The target is an AraC-type arabinose-binding/dimerisation domain-containing protein from Myxococcia.

Target sequence: MFDVTELDQEVRAEATFERNGYAARTLVRTADLRIVFIAMSEGSHIKEHEASETASIHVVKGHVRVGLADRAADLREGQLLVLDSGLRHDVEAAADSAFLLTLGWSK

Starting nanobody sequence: QVQLQESGGGLVQAGGSLRLSCAASGSIVSRNGIDWDRQAPGKQRELVATISFNGRTRYADSVKGRFTISRDNAKNTVYLQMNSLKPEDTAVYYCNAHIMESYLSNKTYWGQGTQVTVSS

All structures and binding effects described here are computed predictions, not experimental findings.

Predicted affinity for the target after M100R is greatly reduced. In the starting design, which is the first baseline, Met100 in the binder's CDR3 loop lies against target Tyr22 and Ile46. With arginine there, the binder cannot be placed reliably on the target. A charged group is probably a poor substitute for a flexible thioether on this largely nonpolar patch.

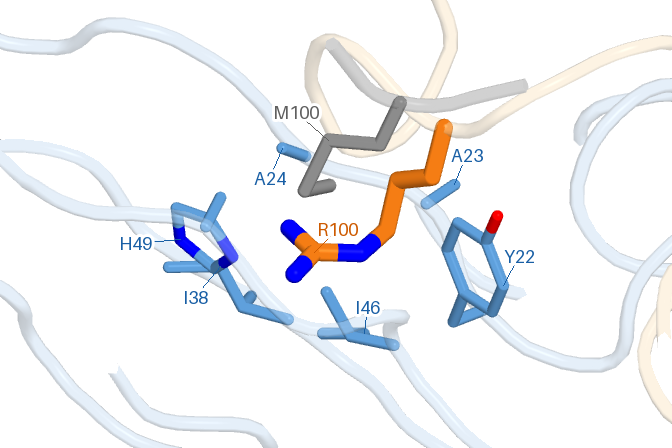
M100R is overlaid on the baseline pose near target Tyr22 and Ile46, with the old side chain gray, the new one orange and target residues blue. Each close-up shows one of several predicted models, with close polar atoms joined by dashes; the text goes by what most predictions agree on, which may be fewer bonds.

Once S52K/M100E is introduced, the binder is predicted to bind far more loosely. Binder Ser52 in CDR2 normally touches target Arg19, so lysine would bring like charges together, while glutamate at binder position 100 would put a carboxylate beside target Tyr22 and Ile46. No dependable pose emerges, and either substitution could be responsible.

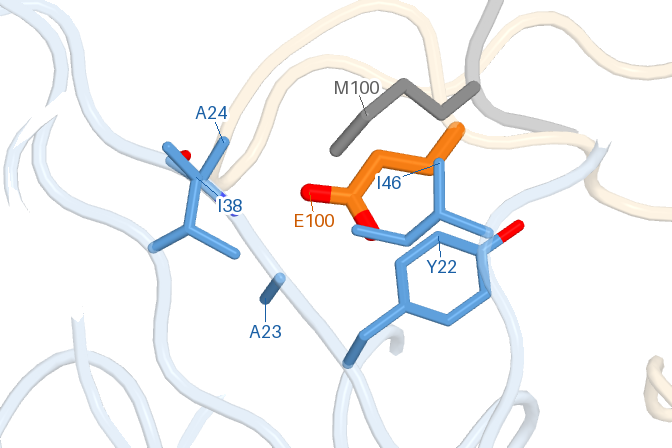
M100E is superimposed on the baseline pose beside target Tyr22, Ile38 and Ile46.

For Y103N, the computed verdict is a severely impaired binder. Tyr103 in CDR3 nestles among target Ile38, His49, His89, Phe99 and Leu101 and hydrogen-bonds to His89. Asparagine can also form hydrogen bonds, but it probably lacks the reach and nonpolar surface to fill this pocket, and the design has no well-defined binding mode.

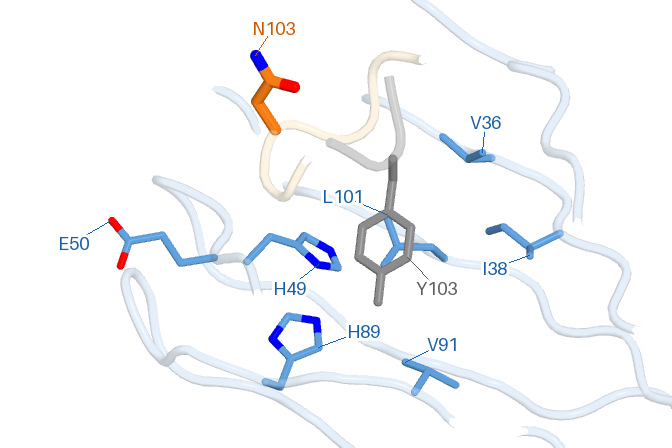
Y103N is laid onto the baseline pose among target Ile38, His49, His89 and Leu101.

The F53W design's predicted affinity for the target increases. Phe53 in CDR2 makes a main-chain hydrogen bond with the backbone of target Arg19 and rests against Asn20, Gly21, Ser41 and Ser44. Tryptophan preserves all of this and extends the packing to target Arg19 and Gly43. A surface rich in small residues leaves backbone exposed, which the broader indole ring plausibly covers better. This design becomes the baseline.

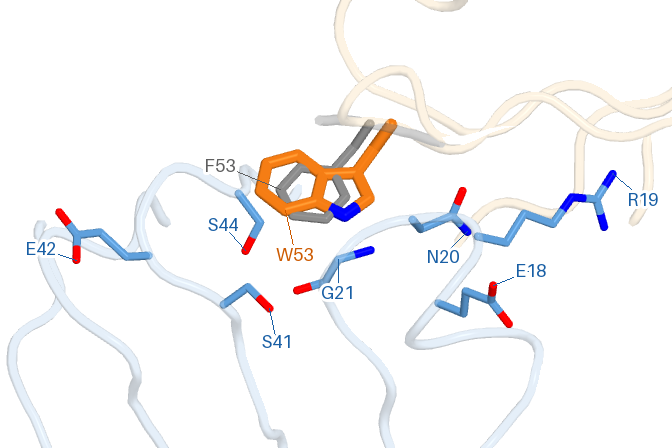
F53W is shown with target Arg19, Asn20, Gly21, Ser41 and Ser44.

Modelled affinity after R31T/Y103S falls sharply. Arg31 in CDR1 leans on target His45 in the baseline, and binder Tyr103 fills the pocket around target His89. With both side chains shortened, no credible complex is found. Loss of the tyrosine ring is the likelier cause, given Y103N, although the effect of Thr31 cannot be separated.

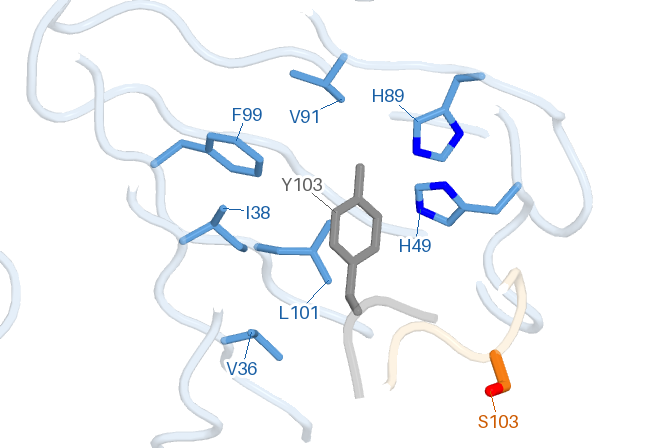
Y103S is overlaid on the baseline pose amid target Ile38, His89, Phe99 and Leu101.

With G33R/Y103M in place, the binder is expected to hold the target much more weakly. The backbone of Gly33 in CDR1 hydrogen-bonds to target Arg19 and Asn20, a close approach that may leave no room for arginine. Methionine keeps binder position 103 hydrophobic but gives up the ring and hydroxyl. The new pose is too uncertain to show which change matters more.

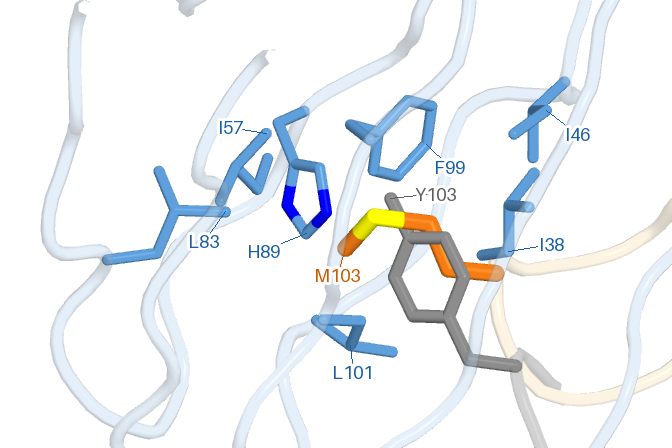
Y103M is shown among target Ile38, Ile46, His89, Phe99 and Leu101.

The predicted verdict on G33E/D35E is a much poorer binder. In the baseline, binder Asp35 forms a salt bridge with target Arg19, which binder Gly33 holds by its backbone. Glu35 retains the charge on a longer arm, and Glu33 adds bulk where there was none. The design finds no reliable pose, suggesting that complementary charge near this arginine is not enough without the proper fit.

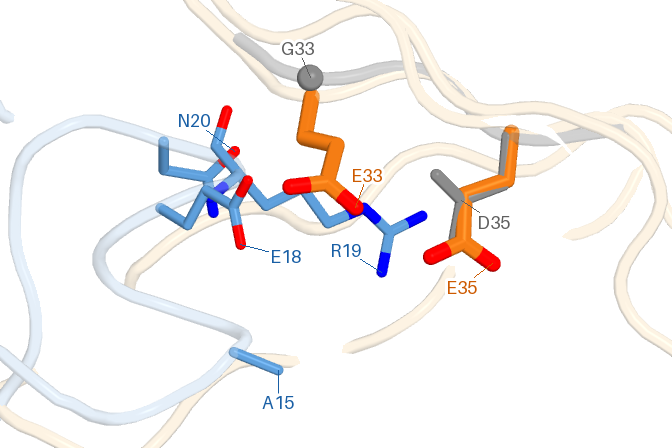
G33E/D35E is superimposed on the baseline pose near target Glu18, Arg19 and Asn20.

The W53S/L104Y design's computed affinity decreases steeply. Serine removes the binder's indole from the surface around target Gly21 and Ser44. Tyrosine replaces CDR3 Leu104, which contacts target Arg34, Leu103 and Trp105. Lost coverage at the first site and a poor fit at the second are both plausible, but there is no trustworthy pose to distinguish them.

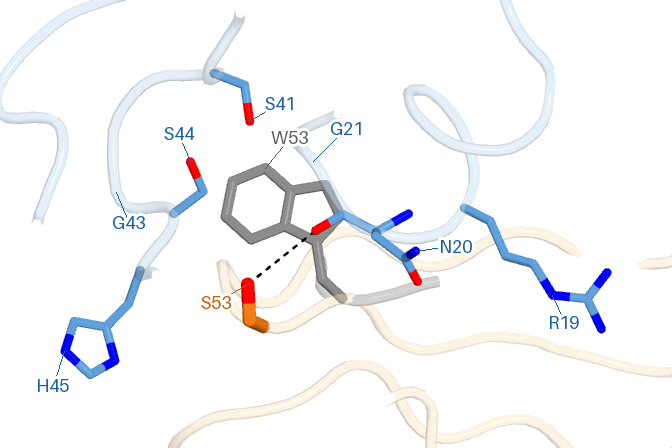
W53S is shown with target Arg19, Asn20, Gly21, Gly43 and Ser44.

Predicted affinity after D35G/N96P is reduced. The baseline holds target Arg19 through the salt bridge from binder Asp35 and hydrogen bonds from CDR3 Asn96, whereas glycine and proline only graze it. Binder Ile99 also loses touch with target Lys47. Binder Asn32 gains a hydrogen bond to target Asn20, and binder Leu104 reaches target Val36, but these apparently cannot replace the polar network around the arginine.

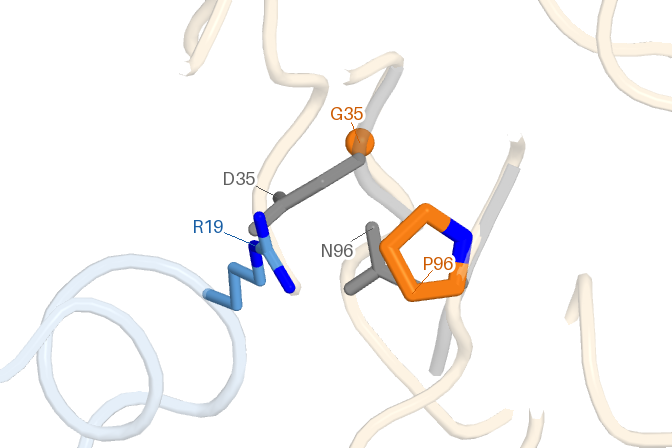
D35G/N96P is shown beside target Arg19, with the baseline binder laid onto the new pose.

Once H98E/M100T is made, the modelled binder binds more loosely. In place of CDR3 His98, which lies against target Arg19, glutamate forms a salt bridge to that arginine and a hydrogen bond to target Thr16, keeping the backbone bond to Asn20. Binder Thr100 touches and hydrogen-bonds to target Tyr22 but no longer reaches Ile46. Binder Arg31 also gains a hydrogen bond to target His45. The added polar contacts may fail to repay the cost of shedding water and losing methionine's nonpolar contact.

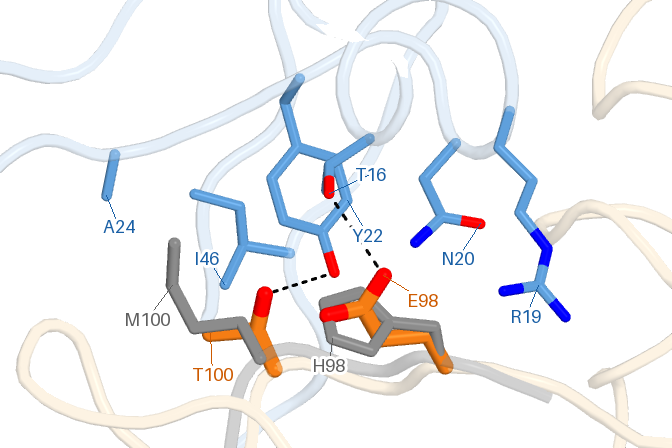
H98E/M100T is shown with target Thr16, Arg19, Asn20, Tyr22 and Ile46.

For R31H/H98V, the prediction is an improved binder. Binder His31 stays against target His45, as arginine did, and adds a hydrogen bond to it. Binder Val98 retains histidine's contact with target Arg19 and the backbone bond to Asn20, while binder Asn32 now settles against Asn20 as well. The new hydrogen bond may help, or the β-branched valine may steady the backbone, but neither substitution is tested alone. Both join Trp53 in the baseline.

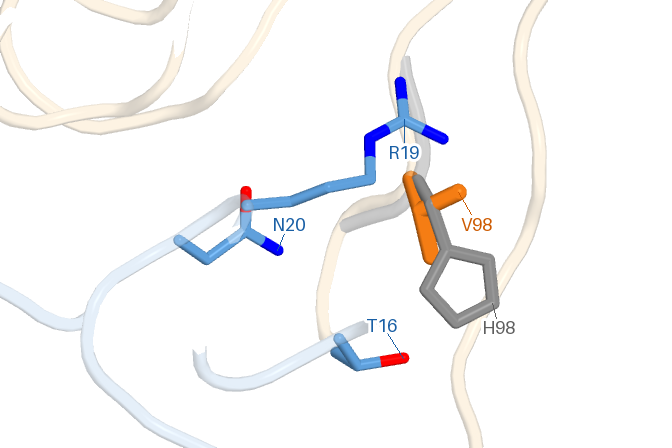
H98V is shown beside target Thr16, Arg19 and Asn20.

The Y103R design's expected affinity drops markedly. Arginine abandons the tyrosine's pocket around target His89 and Phe99, instead forming a salt bridge with target Glu53, a backbone hydrogen bond to Arg34 and a contact with Trp105. Binder Leu104 trades target Trp105 for Leu101, and binder Ile99 parts from target Lys47. The new interactions seem a poor exchange for an aromatic ring seated in a mostly hydrophobic pocket.

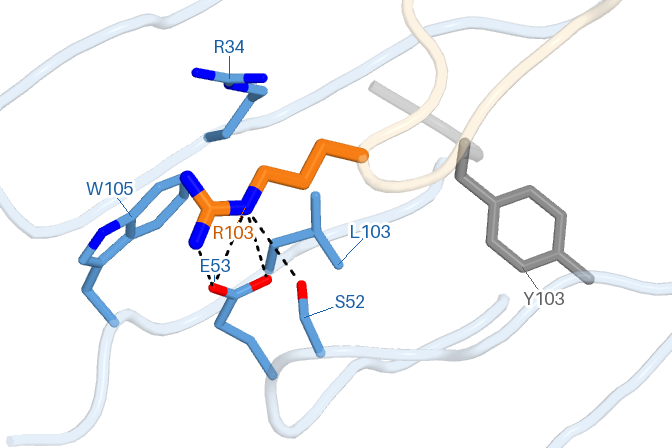
Y103R is shown near target Arg34, Glu53 and Trp105, with the baseline binder laid onto the new pose.

Computed affinity after M100V is much lower. Valine is nonpolar like methionine, yet the design has no convincing pose. Its short, branched side chain probably cannot span target Tyr22 and Ile46. The similarly shaped threonine does retain a pose in H98E/M100T, perhaps helped by its hydrogen bond or by the accompanying glutamate. Hydrophobicity alone appears insufficient at this position.

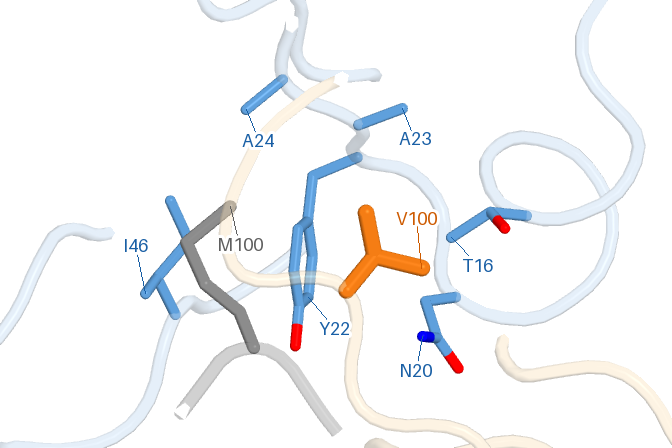
M100V is overlaid on the baseline pose near target Tyr22, Ala24 and Ile46.

With I99E/L104E in place, the binder is predicted to bind more tightly. Binder Glu99 lies against target Lys47 much as isoleucine did. Binder Glu104 gives up leucine's contacts with target Leu103 and Trp105, stays against Arg34, and forms salt bridges with Arg29 and Arg34. Nearby, binder Met100 gains a backbone hydrogen bond to target Tyr22, and binder Tyr103 reaches target Val36. Charge pairing with the arginines is a likely contributor, though the substitutions are made together. Both pass into the baseline.

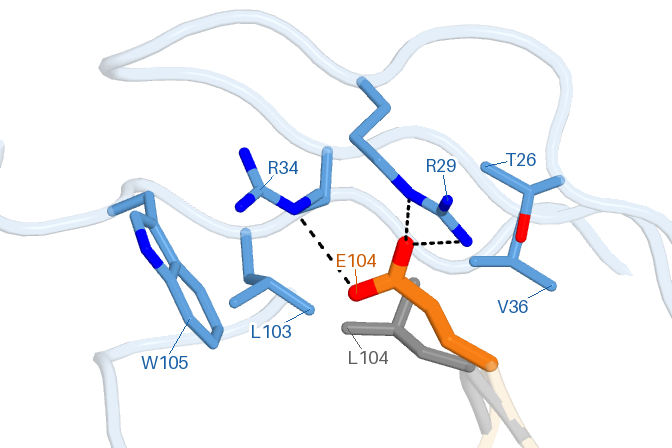
L104E is shown with target Arg29, Arg34, Leu103 and Trp105.

The modelled verdict on E104Y is an impaired binder. Tyrosine rests against target Trp105 but forfeits the salt bridges to Arg29 and Arg34. A hydrogen bond between binder His31 and target His45, absent from the current baseline, reappears without making up the difference. This single substitution supports the inference that binder position 104 gains more from negative charge than from aromatic contact.

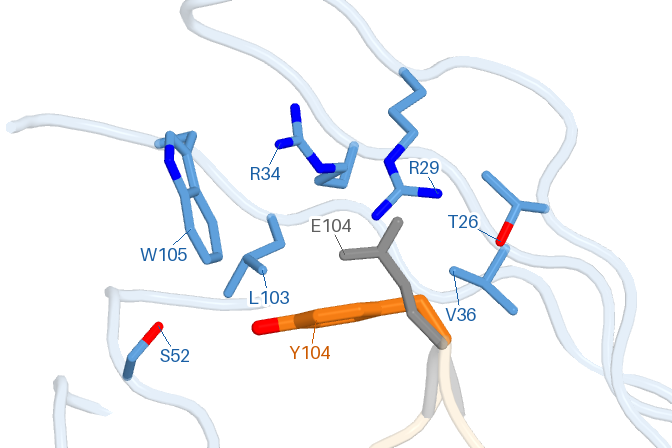
E104Y is shown among target Arg29, Arg34 and Trp105.

The D35Y/S102D design's predicted affinity decreases. Binder Tyr35 still touches target Arg19 but cannot reproduce aspartate's salt bridge. In CDR3, Ser102 only brushes target His49, and the aspartate replacing it finds no lasting partner. Binder Tyr103 also loses its contact with target Val36, while the bond from binder His31 to target His45 returns. The missing salt bridge is the simplest explanation, although Asp102 may contribute.

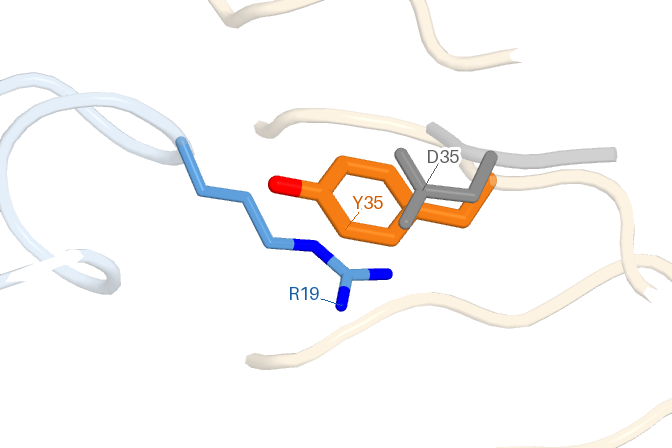
D35Y is shown next to target Arg19.

Expected affinity after A97P is greatly reduced. Ala97 in CDR3 has only a glancing contact with target Arg19, and proline makes no persistent contact, but the whole binder shifts. Its Asn96 loses the hydrogen bonds to Arg19, and its Asp35 no longer lies snugly against that residue. New contacts, from binder Tyr103 to target Ala24 and Arg34 and from binder Glu104 to target His49, do not compensate. Proline, rigid and lacking an amide hydrogen, probably distorts the backbone that positions its neighbors.

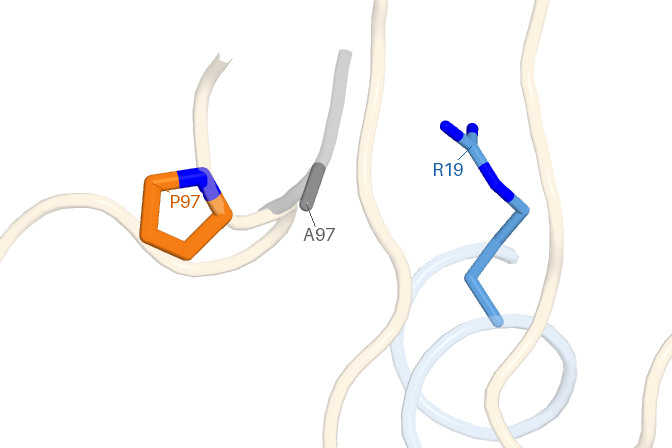
A97P is shown beside target Arg19.

Once G33D/S52Y is introduced, the binder is computed to bind far more loosely. Binder Gly33 and Ser52 both sit close to target Arg19 in the baseline, and enlarging them leaves no dependable pose. Crowding is a reasonable inference, since every design that replaces Gly33 fares badly whichever charge is introduced, although each also carries a second substitution.

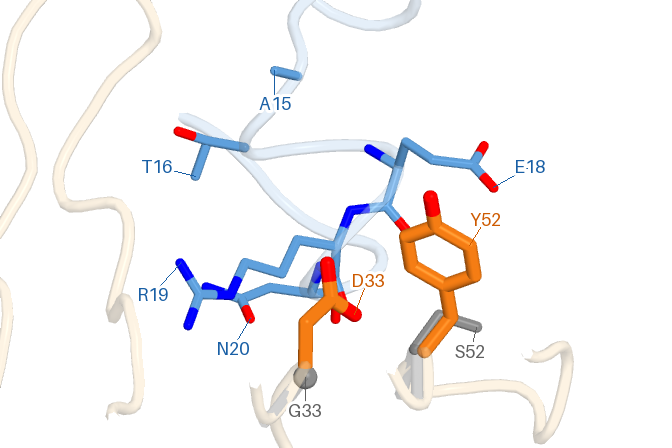
G33D/S52Y is superimposed on the baseline pose near target Glu18, Arg19 and Asn20.

The best design overall is R31H/F53W/H98V/I99E/L104E. It is predicted to bind far better than the starting nanobody, and its interface is modelled with moderate confidence.

Final sequence: QVQLQESGGGLVQAGGSLRLSCAASGSIVSHNGIDWDRQAPGKQRELVATISWNGRTRYADSVKGRFTISRDNAKNTVYLQMNSLKPEDTAVYYCNAVEMESYESNKTYWGQGTQVTVSS

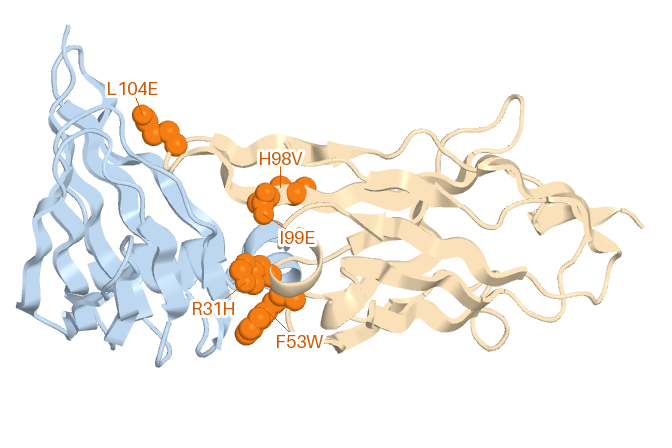
The whole final complex is shown with the target pale blue, the binder pale orange and the side chains of R31H/F53W/H98V/I99E/L104E as orange spheres.

The predictions favor a binder that fits closely around target Arg19 and Asn20. On the binder, this means small residues at Gly33 and Ser52, a short carboxylate at Asp35 and hydrogen bonding from Asn32 and Asn96, with Arg56 pairing with neighboring target Glu18. A broad aromatic side chain at binder position 53, tryptophan in preference to phenylalanine, covers the adjoining surface. Binder His31 and Val98 are favored as a pair.

In CDR3, the predictions favor a long, flexible, nonpolar Met100 against target Tyr22 and Ile46, and an aromatic Tyr103 that fills the target pocket lined by Ile38, Phe99 and Leu101 while hydrogen-bonding to His89. An acidic binder Glu104, introduced alongside Glu99, complements target Arg29 and Arg34. The changes to avoid in the binder are charged or shorter side chains at positions 100 and 103, proline at 97 and, on the evidence of paired substitutions, added bulk at 33 and 52 or replacement of Asp35. In these models, extra polar contacts elsewhere do not make up for disturbing those anchors.